Substitutions in a minibinder against a DSP-PTPase phosphatase

The target is the DSP-PTPase phosphatase fused to NAD+ kinase domain-containing protein from Betaproteobacteria.

Target sequence: MIDPALSGIYKIRAIDESLCTSGQPTVAQLQEIAAAGFKAVINLALHDDPRYSLPDEAGTVRSLGMGYVHIPVQFSAPTKNDLAEFFAAMKAHEGQEVWVHCAANIRVSVFLGLYRIIEQRWERDVAFAQLSEVWEPDQVWSAFIESALESPNG

Starting binder: SELSDDDKEIFYIFKHFYKNNPGGELGKLAGIPKNASPSELVEIFKKLRDDEKLLDKFMKLLR

The predicted pose of the binder on its target:
């Protein structure tokens, strides 16, 4: 399922034939993502900490011929506007191979789970199954998830 | 110093990894006691985060 050249990418998850998620790739790994046929990278990290970010990811991704969307989601304070931007980005790239990442694939896993439930009518337990294995939401994230599911359009 | 916003995401994975494997590779890497309290885990994570070699090894464990 996962291309071996990509298997070392941090917290990689192959979601389906057109969607992969992960933590922060390196420059070399972004090159492999492009070579594998991905057309866009969506980054949900705040991207302010050099330990978990790249100096010019936008430039790197675009130079490789891919689209780049940065939605800086604060881990301590996600917003419905962030979620709306993510949904729009996912819809804009429908039918293309898309890579979605943050620092360690928690923000992405929550946002993708919400996308699955709200836009694709998945059962909640299925949509969040992988996330529940690595993280139990704190009060901030629990409230955000419940608020999003109660008022999906924002 | 304080945990950055992106640190918090990594810290929650560190805590989960420790909880499920307290005597494993994470314990060997950072010298973490098997019965670390929540406040001890925060302090140990900060030390791991601030040591480039330890952080690199920890991040590779998360693959």
């Amino acid at each position: 399922m996962i291309d071996p050249a990509l298997s070392g990418i941090y917290k990689i998850r192959a979601i389906d034939e057109s969607l992969c998620t992960s933590g922060q790739p390196t420059v070399a790994q972004l090159q492999e993502i492009a070579a594998a046929g991905f057309k866009a990278v969506i980054n949900l990290a705040l991207h302010d900490d050099p330990r978990y970010s790249l100096p010019d990811e936008a430039g790197t991704v675009r130079s490789l011929g891919m689209g780049y969307v940065h939605i800086p989601v604060q881990f301590s304070a996600p917003t419905k506007n962030d979620l709306a931007e993510f949904f729009a980005a996912m819809k804009a790239h429908e039918g293309q191979e898309v890579w979605v990442h943050c620092a360690a694939n928690i923000r992405v896993s929550v946002f993708l789970g919400l996308y699955r439930i709200i836009e694709q009518r998945w059962e909640r337990d299925v949509a969040f199954a992988q996330l529940s294995e690595v993280w139990e939401p704190d009060q901030v994230w629990s409230a955000f998830i419940e608020s999003a599911l109660e008022s999906p359009n924002g | 110093s304080e945990l950055s916003d992106d640190d918090k995401e990594i810290f929650y994975i560190f805590k989960h990894f420790y909880k499920n494997n307290p005597g494993g590779e994470l314990g060997k890497l950072a010298g973490i006691p098997k019965n670390a309290s929540p406040s001890e885990l925060v302090e140990i994570f900060k030390k791991l985060r601030d040591d480039e070699k330890l952080l690199d090894k920890f991040m590779k464990l998360l693959r």

Every structure and every verdict on binding here was computed, not measured.

The binder's D6F mutant, modelled with the target, seemed to bind more weakly than the start. D6, in helix 1, had hydrogen-bonded to the target's H47 backbone and formed a salt bridge with its R107. Phenylalanine's side chain can do neither, which probably mattered, though the mutant gave no reliable bound structure to inspect.

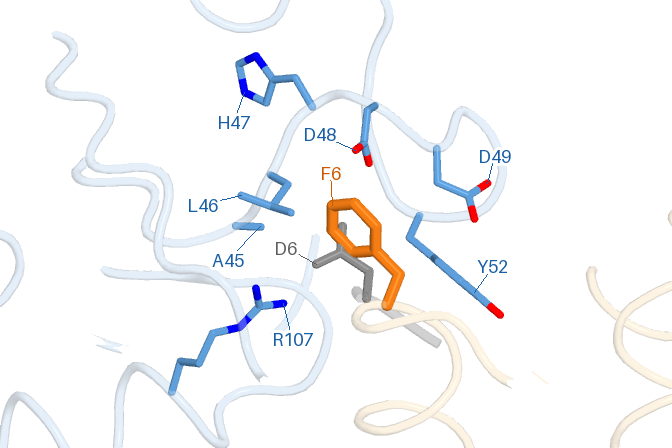
D6F near target H47, Y52 and R107, with the old side chain gray, the new one orange and target residues blue. Here and below, any dashes link polar atoms that lie close in one sampled model; the text counts only contacts that most of the models share.

Once E9Y was introduced, the predicted interaction weakened. E9, also in helix 1, had paired with target R107 and hydrogen-bonded to the backbone of A103, I106 and R107. The mutant could not be placed with confidence, but a site offering backbone amides and an arginine plausibly suited a carboxylate better than a bulky, neutral ring.

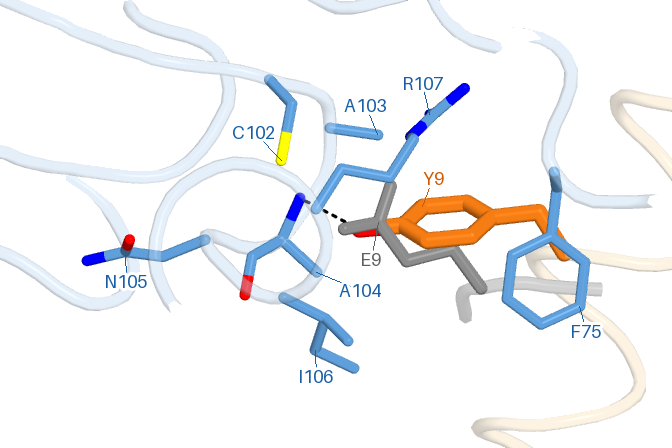
E9Y beside target F75 and residues C102 through R107.

I'd call D5E a predicted winner, and it became the running best. The longer helix 1 side chain kept the hydrogen bonds to target S76 and the F75 backbone, but gave up packing against F75 and a salt bridge with R107. Meanwhile, binder D7 and L55 came to rest against target Y52. The extra reach may have let the binder settle more comfortably.

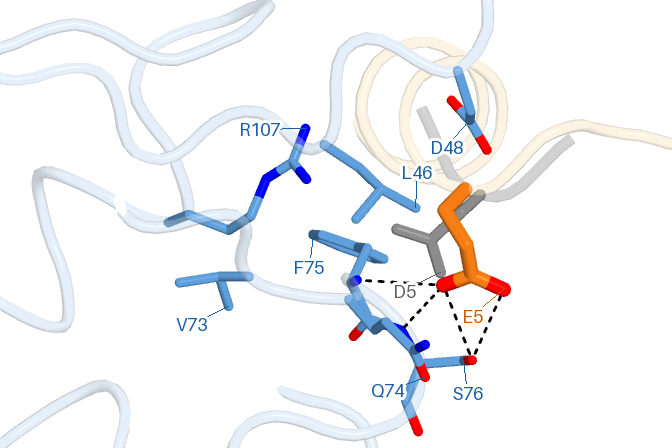
D5E among target L46, Q74, F75, S76 and R107.

Predicted affinity following E9H fell far below that of the running best. No dependable pose emerged. Histidine lacks a negative charge, so it presumably could not replace the glutamate's salt bridge to target R107 or its network of backbone hydrogen bonds.

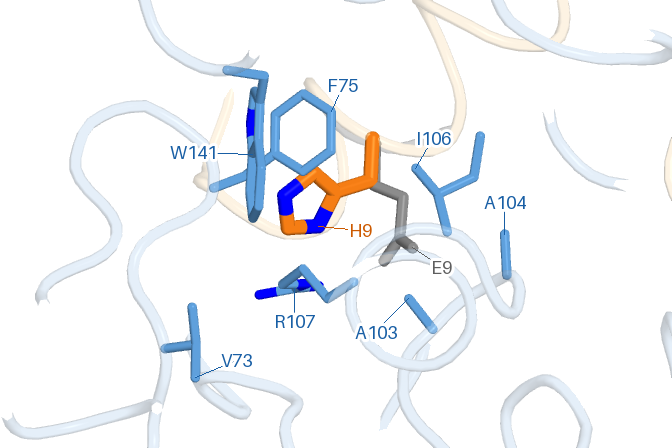
E9H laid onto the earlier design's pose, near target F75, A103, I106 and R107.

Here's the takeaway for I13V: modelled binding held about steady, so isoleucine stayed. This helix 1 residue had touched target A104 and I106, while the shorter valine reached only I106. Binder E9 gained a hydrogen bond to the target's N105 backbone, perhaps offsetting the lost packing.

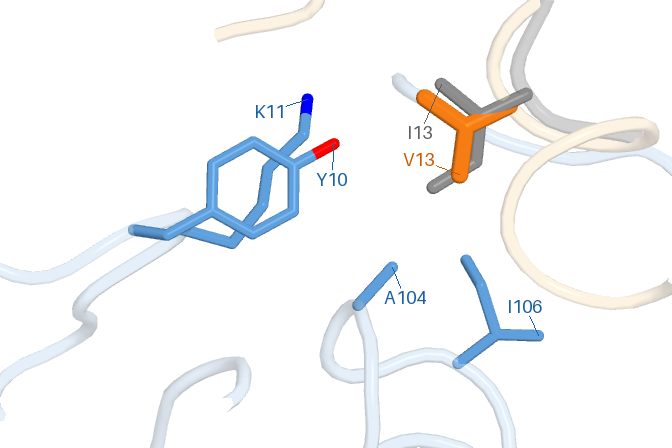
I13V with target Y10, K11, A104 and I106.

In the modelled complex, the Y12V mutant appeared to be a stronger binder, and it became the running best. The helix 1 tyrosine had lain against target F75, W135 and D138. Valine kept both aromatic neighbours and exchanged D138 for I106, while binder E9 added contacts with target C102, A103 and the N105 backbone. My inference is that a compact hydrophobe fitted this greasy patch and let E9 seat more closely.

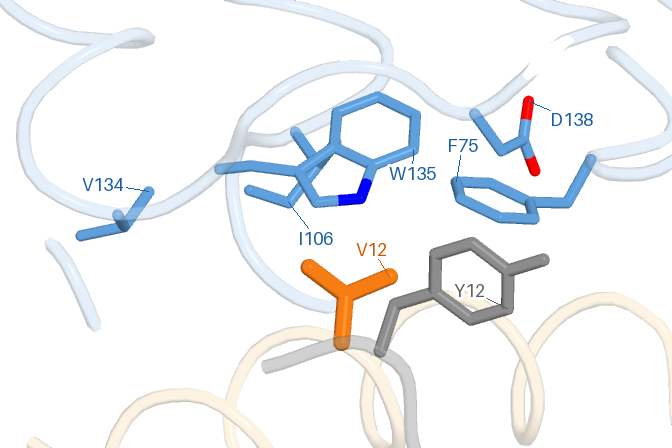
Y12V next to target F75, I106, W135 and D138.

With R49W in place, the computed interaction weakened. R49, in helix 3, had packed against target R51 despite their shared positive charge. Tryptophan kept that packing and the backbone hydrogen bond, and also reached target Y52. However, binder S4 shifted from target D49 to D48, and binder E5 lost contact with target Q74, so the large ring may have disturbed the fit elsewhere.

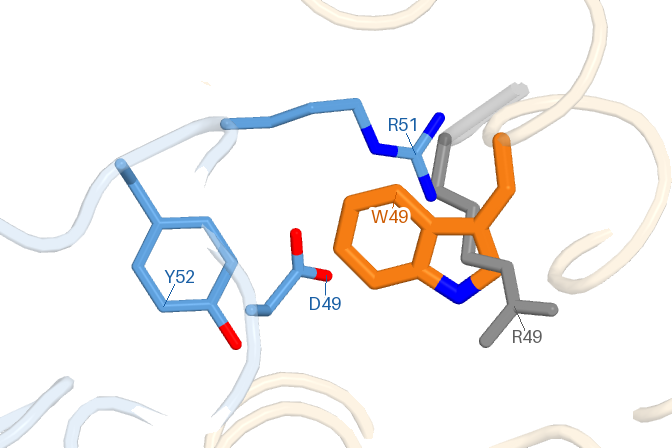
R49W beside target D49, R51 and Y52.

I'd call R63H neutral for predicted binding, and it was not kept. The binder's terminal arginine had hydrogen-bonded to the target's G8 backbone and leaned on its Y10. Histidine retained Y10 and bonded through its own backbone to target K11, apparently an even trade.

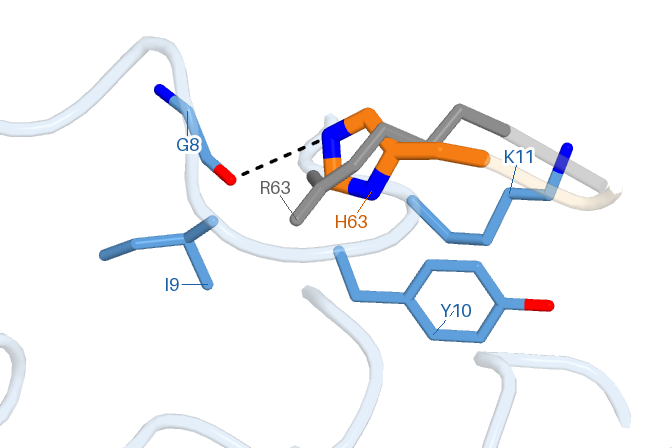
R63H alongside target G8, I9, Y10 and K11.

Expected affinity after R63Q was roughly maintained, leaving the running best unchanged. Glutamine likewise traded target G8 for K11 while staying against Y10, and the backbone of binder L62 gained a hydrogen bond to that tyrosine. Side chain identity seemed to matter little at this tip.

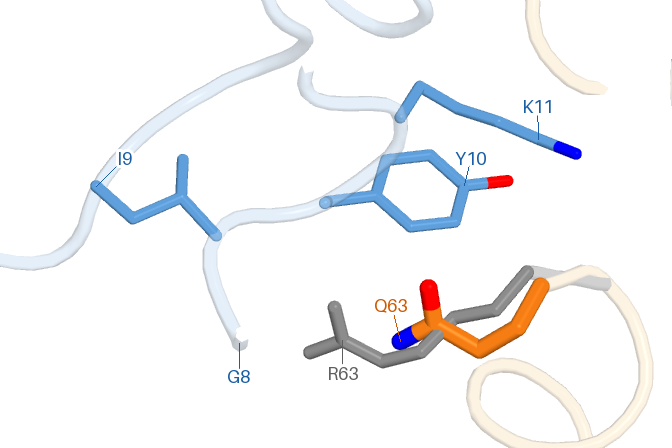
R63Q alongside target G8, I9, Y10 and K11.

The takeaway for D6L was that predicted binding deteriorated sharply. In the running best, the aspartate hydrogen-bonded to the backbone of target L46, H47 and D48 and paired with R107. Leucine merely rested against target L46, D49 and Y52, and binder S4 and E5 lost hydrogen bonds too. As with phenylalanine, hydrophobic bulk seemed a poor replacement for a polar anchor.

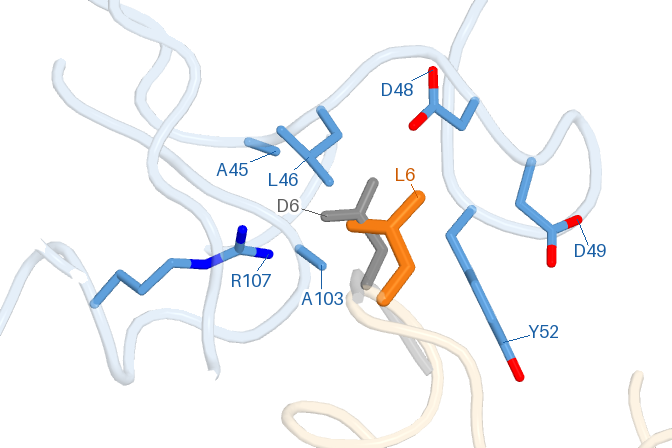
D6L among target L46, D48, D49, Y52 and R107.

The V12R mutant, modelled with the target, looked like a weaker binder. Arginine gained a salt bridge to target D138 and a hydrogen bond to the E136 backbone, but lost valine's contact with I106. Binder E9 also let go of target C102 and N105. The new polar bonds apparently did not repay the loss of that close fit.

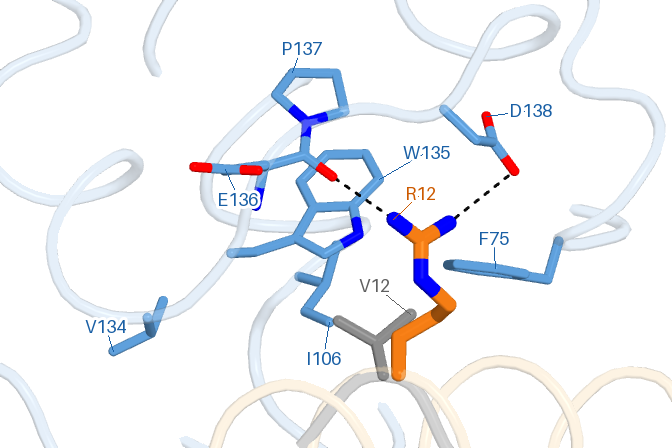
V12R near target F75, I106, W135, E136 and D138.

Once D7Y was introduced, the predicted interaction persisted much as before, and aspartate stayed. In helix 1, D7 had hydrogen-bonded to target Y52 while sitting near the like-charged D49. Tyrosine packed against both, so relief from repulsion may have balanced the missing hydrogen bond.

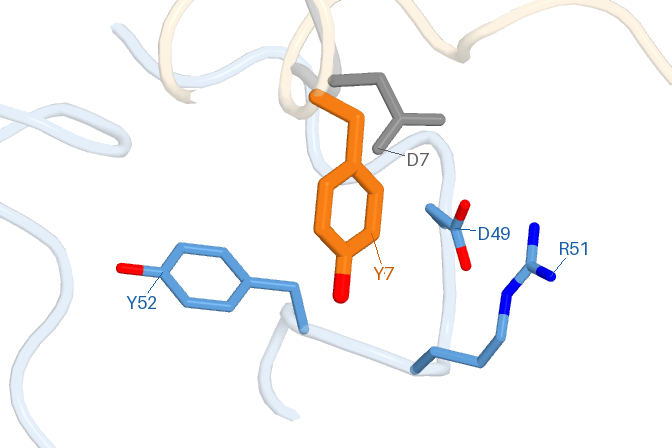
D7Y with target D49, R51 and Y52.

I'd call K8R with E9R a heavy loser for predicted binding. Binder K8 had rested on target F75, and E9 had been bonded along the target backbone from A103 to R107. The double mutant had no trustworthy placement. Reversing the charge beside R107 is the likelier cause, given the other E9 mutants, but neither substitution was tried alone.

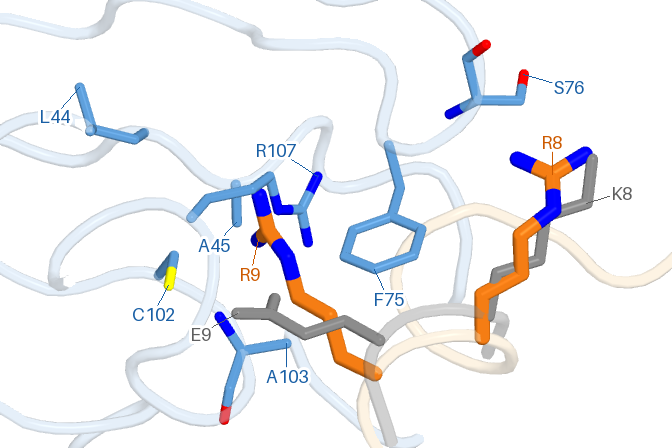
K8R and E9R laid onto the earlier design's pose, near target F75, C102, A103 and R107.

Relative to the running best, computed affinity following R49M decreased. Methionine kept the backbone hydrogen bond to target R51 but packed against Y52 instead. Binder D6 lost its packing with target L46 and its bond to the D48 backbone. As with tryptophan, removing an apparent charge clash may have unsettled the start of helix 1.

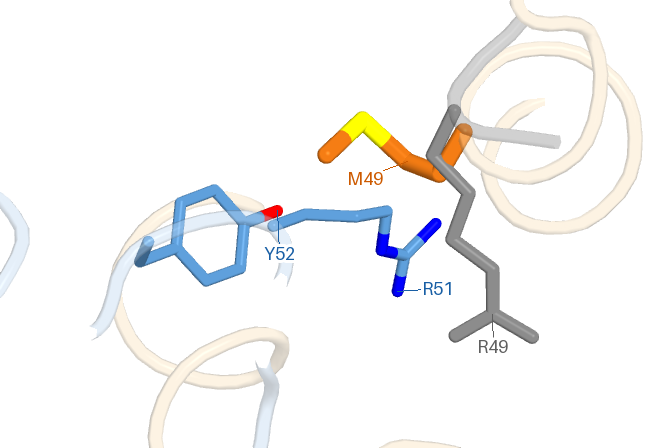
R49M beside target R51 and Y52.

Here's the takeaway for G27A with D50E: predicted binding improved, and both were carried forward. Position 27, in helix 2, made no consistent target contact either way, while position 50, in helix 3, kept its salt bridge with target R51. Binder I13 gained contact with target V134, and binder H16 with the backbone of target E133. Alanine may have steadied its helix, or glutamate may have offered better reach, but the credit cannot be divided.

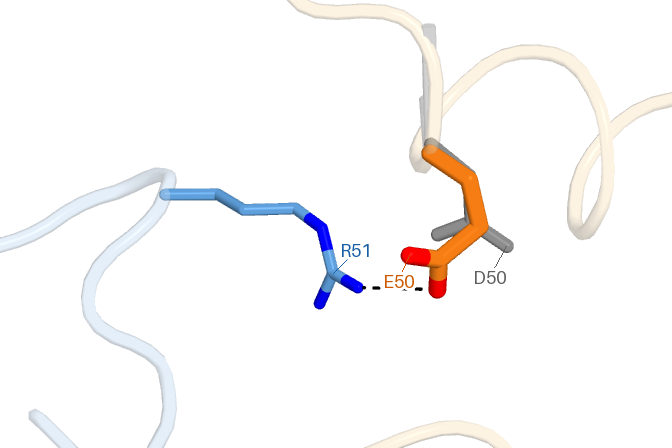
D50E with target R51.

Once L62P was introduced, the modelled interaction strengthened, and proline was kept. In the binder's terminal loop, L62 had made a backbone hydrogen bond to target K11, whereas proline had no lasting target contact. Neighbouring binder R63 now formed a salt bridge with target E133, though close to the positive R13, and the recent I13 and H16 gains disappeared. Proline may have redirected the tail, but these mixed contacts do not fully explain the result.

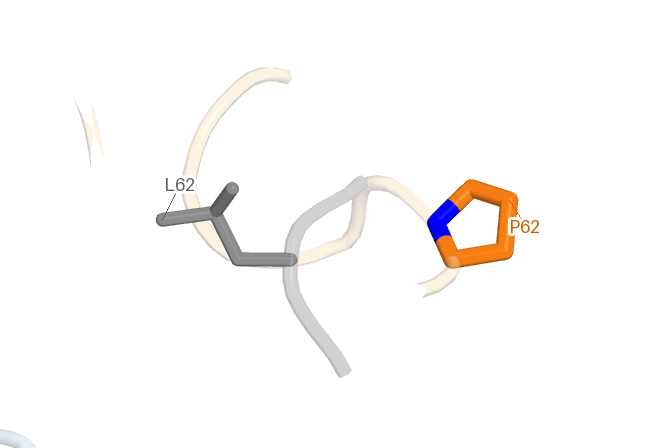
L62P, with the old binder laid onto the new pose and no target residue near enough to draw.

The overall best design carried D5E, Y12V, G27A, D50E and L62P, and was predicted to bind far better than the start.

Final binder: SELSEDDKEIFVIFKHFYKNNPGGELAKLAGIPKNASPSELVEIFKKLREDEKLLDKFMKLPR

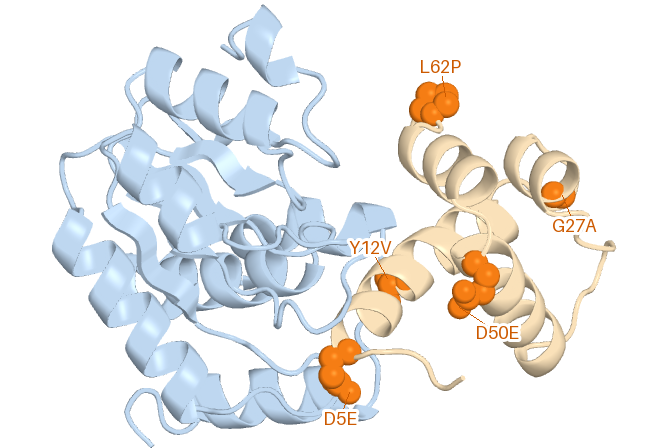
The whole final complex, with the target pale blue, the binder pale orange and side chains that differ from the start as orange spheres.

For this target, the predictions favor an acidic face on binder helix 1: glutamate at 5 reaching target S76, with aspartate at 6 and glutamate at 9 engaging the target's backbone and R107. They favor a compact hydrophobe at 12, against target F75, I106 and W135. Beyond that helix, they prefer arginine at 49, proline at 62, and alanine at 27 together with glutamate at 50, while positions 7, 13 and 63 tolerated the substitutions tried. They argue against removing the carboxylates at 6 or 9, putting a large side chain at 12, or making 49 hydrophobic simply because it sits beside a like charge.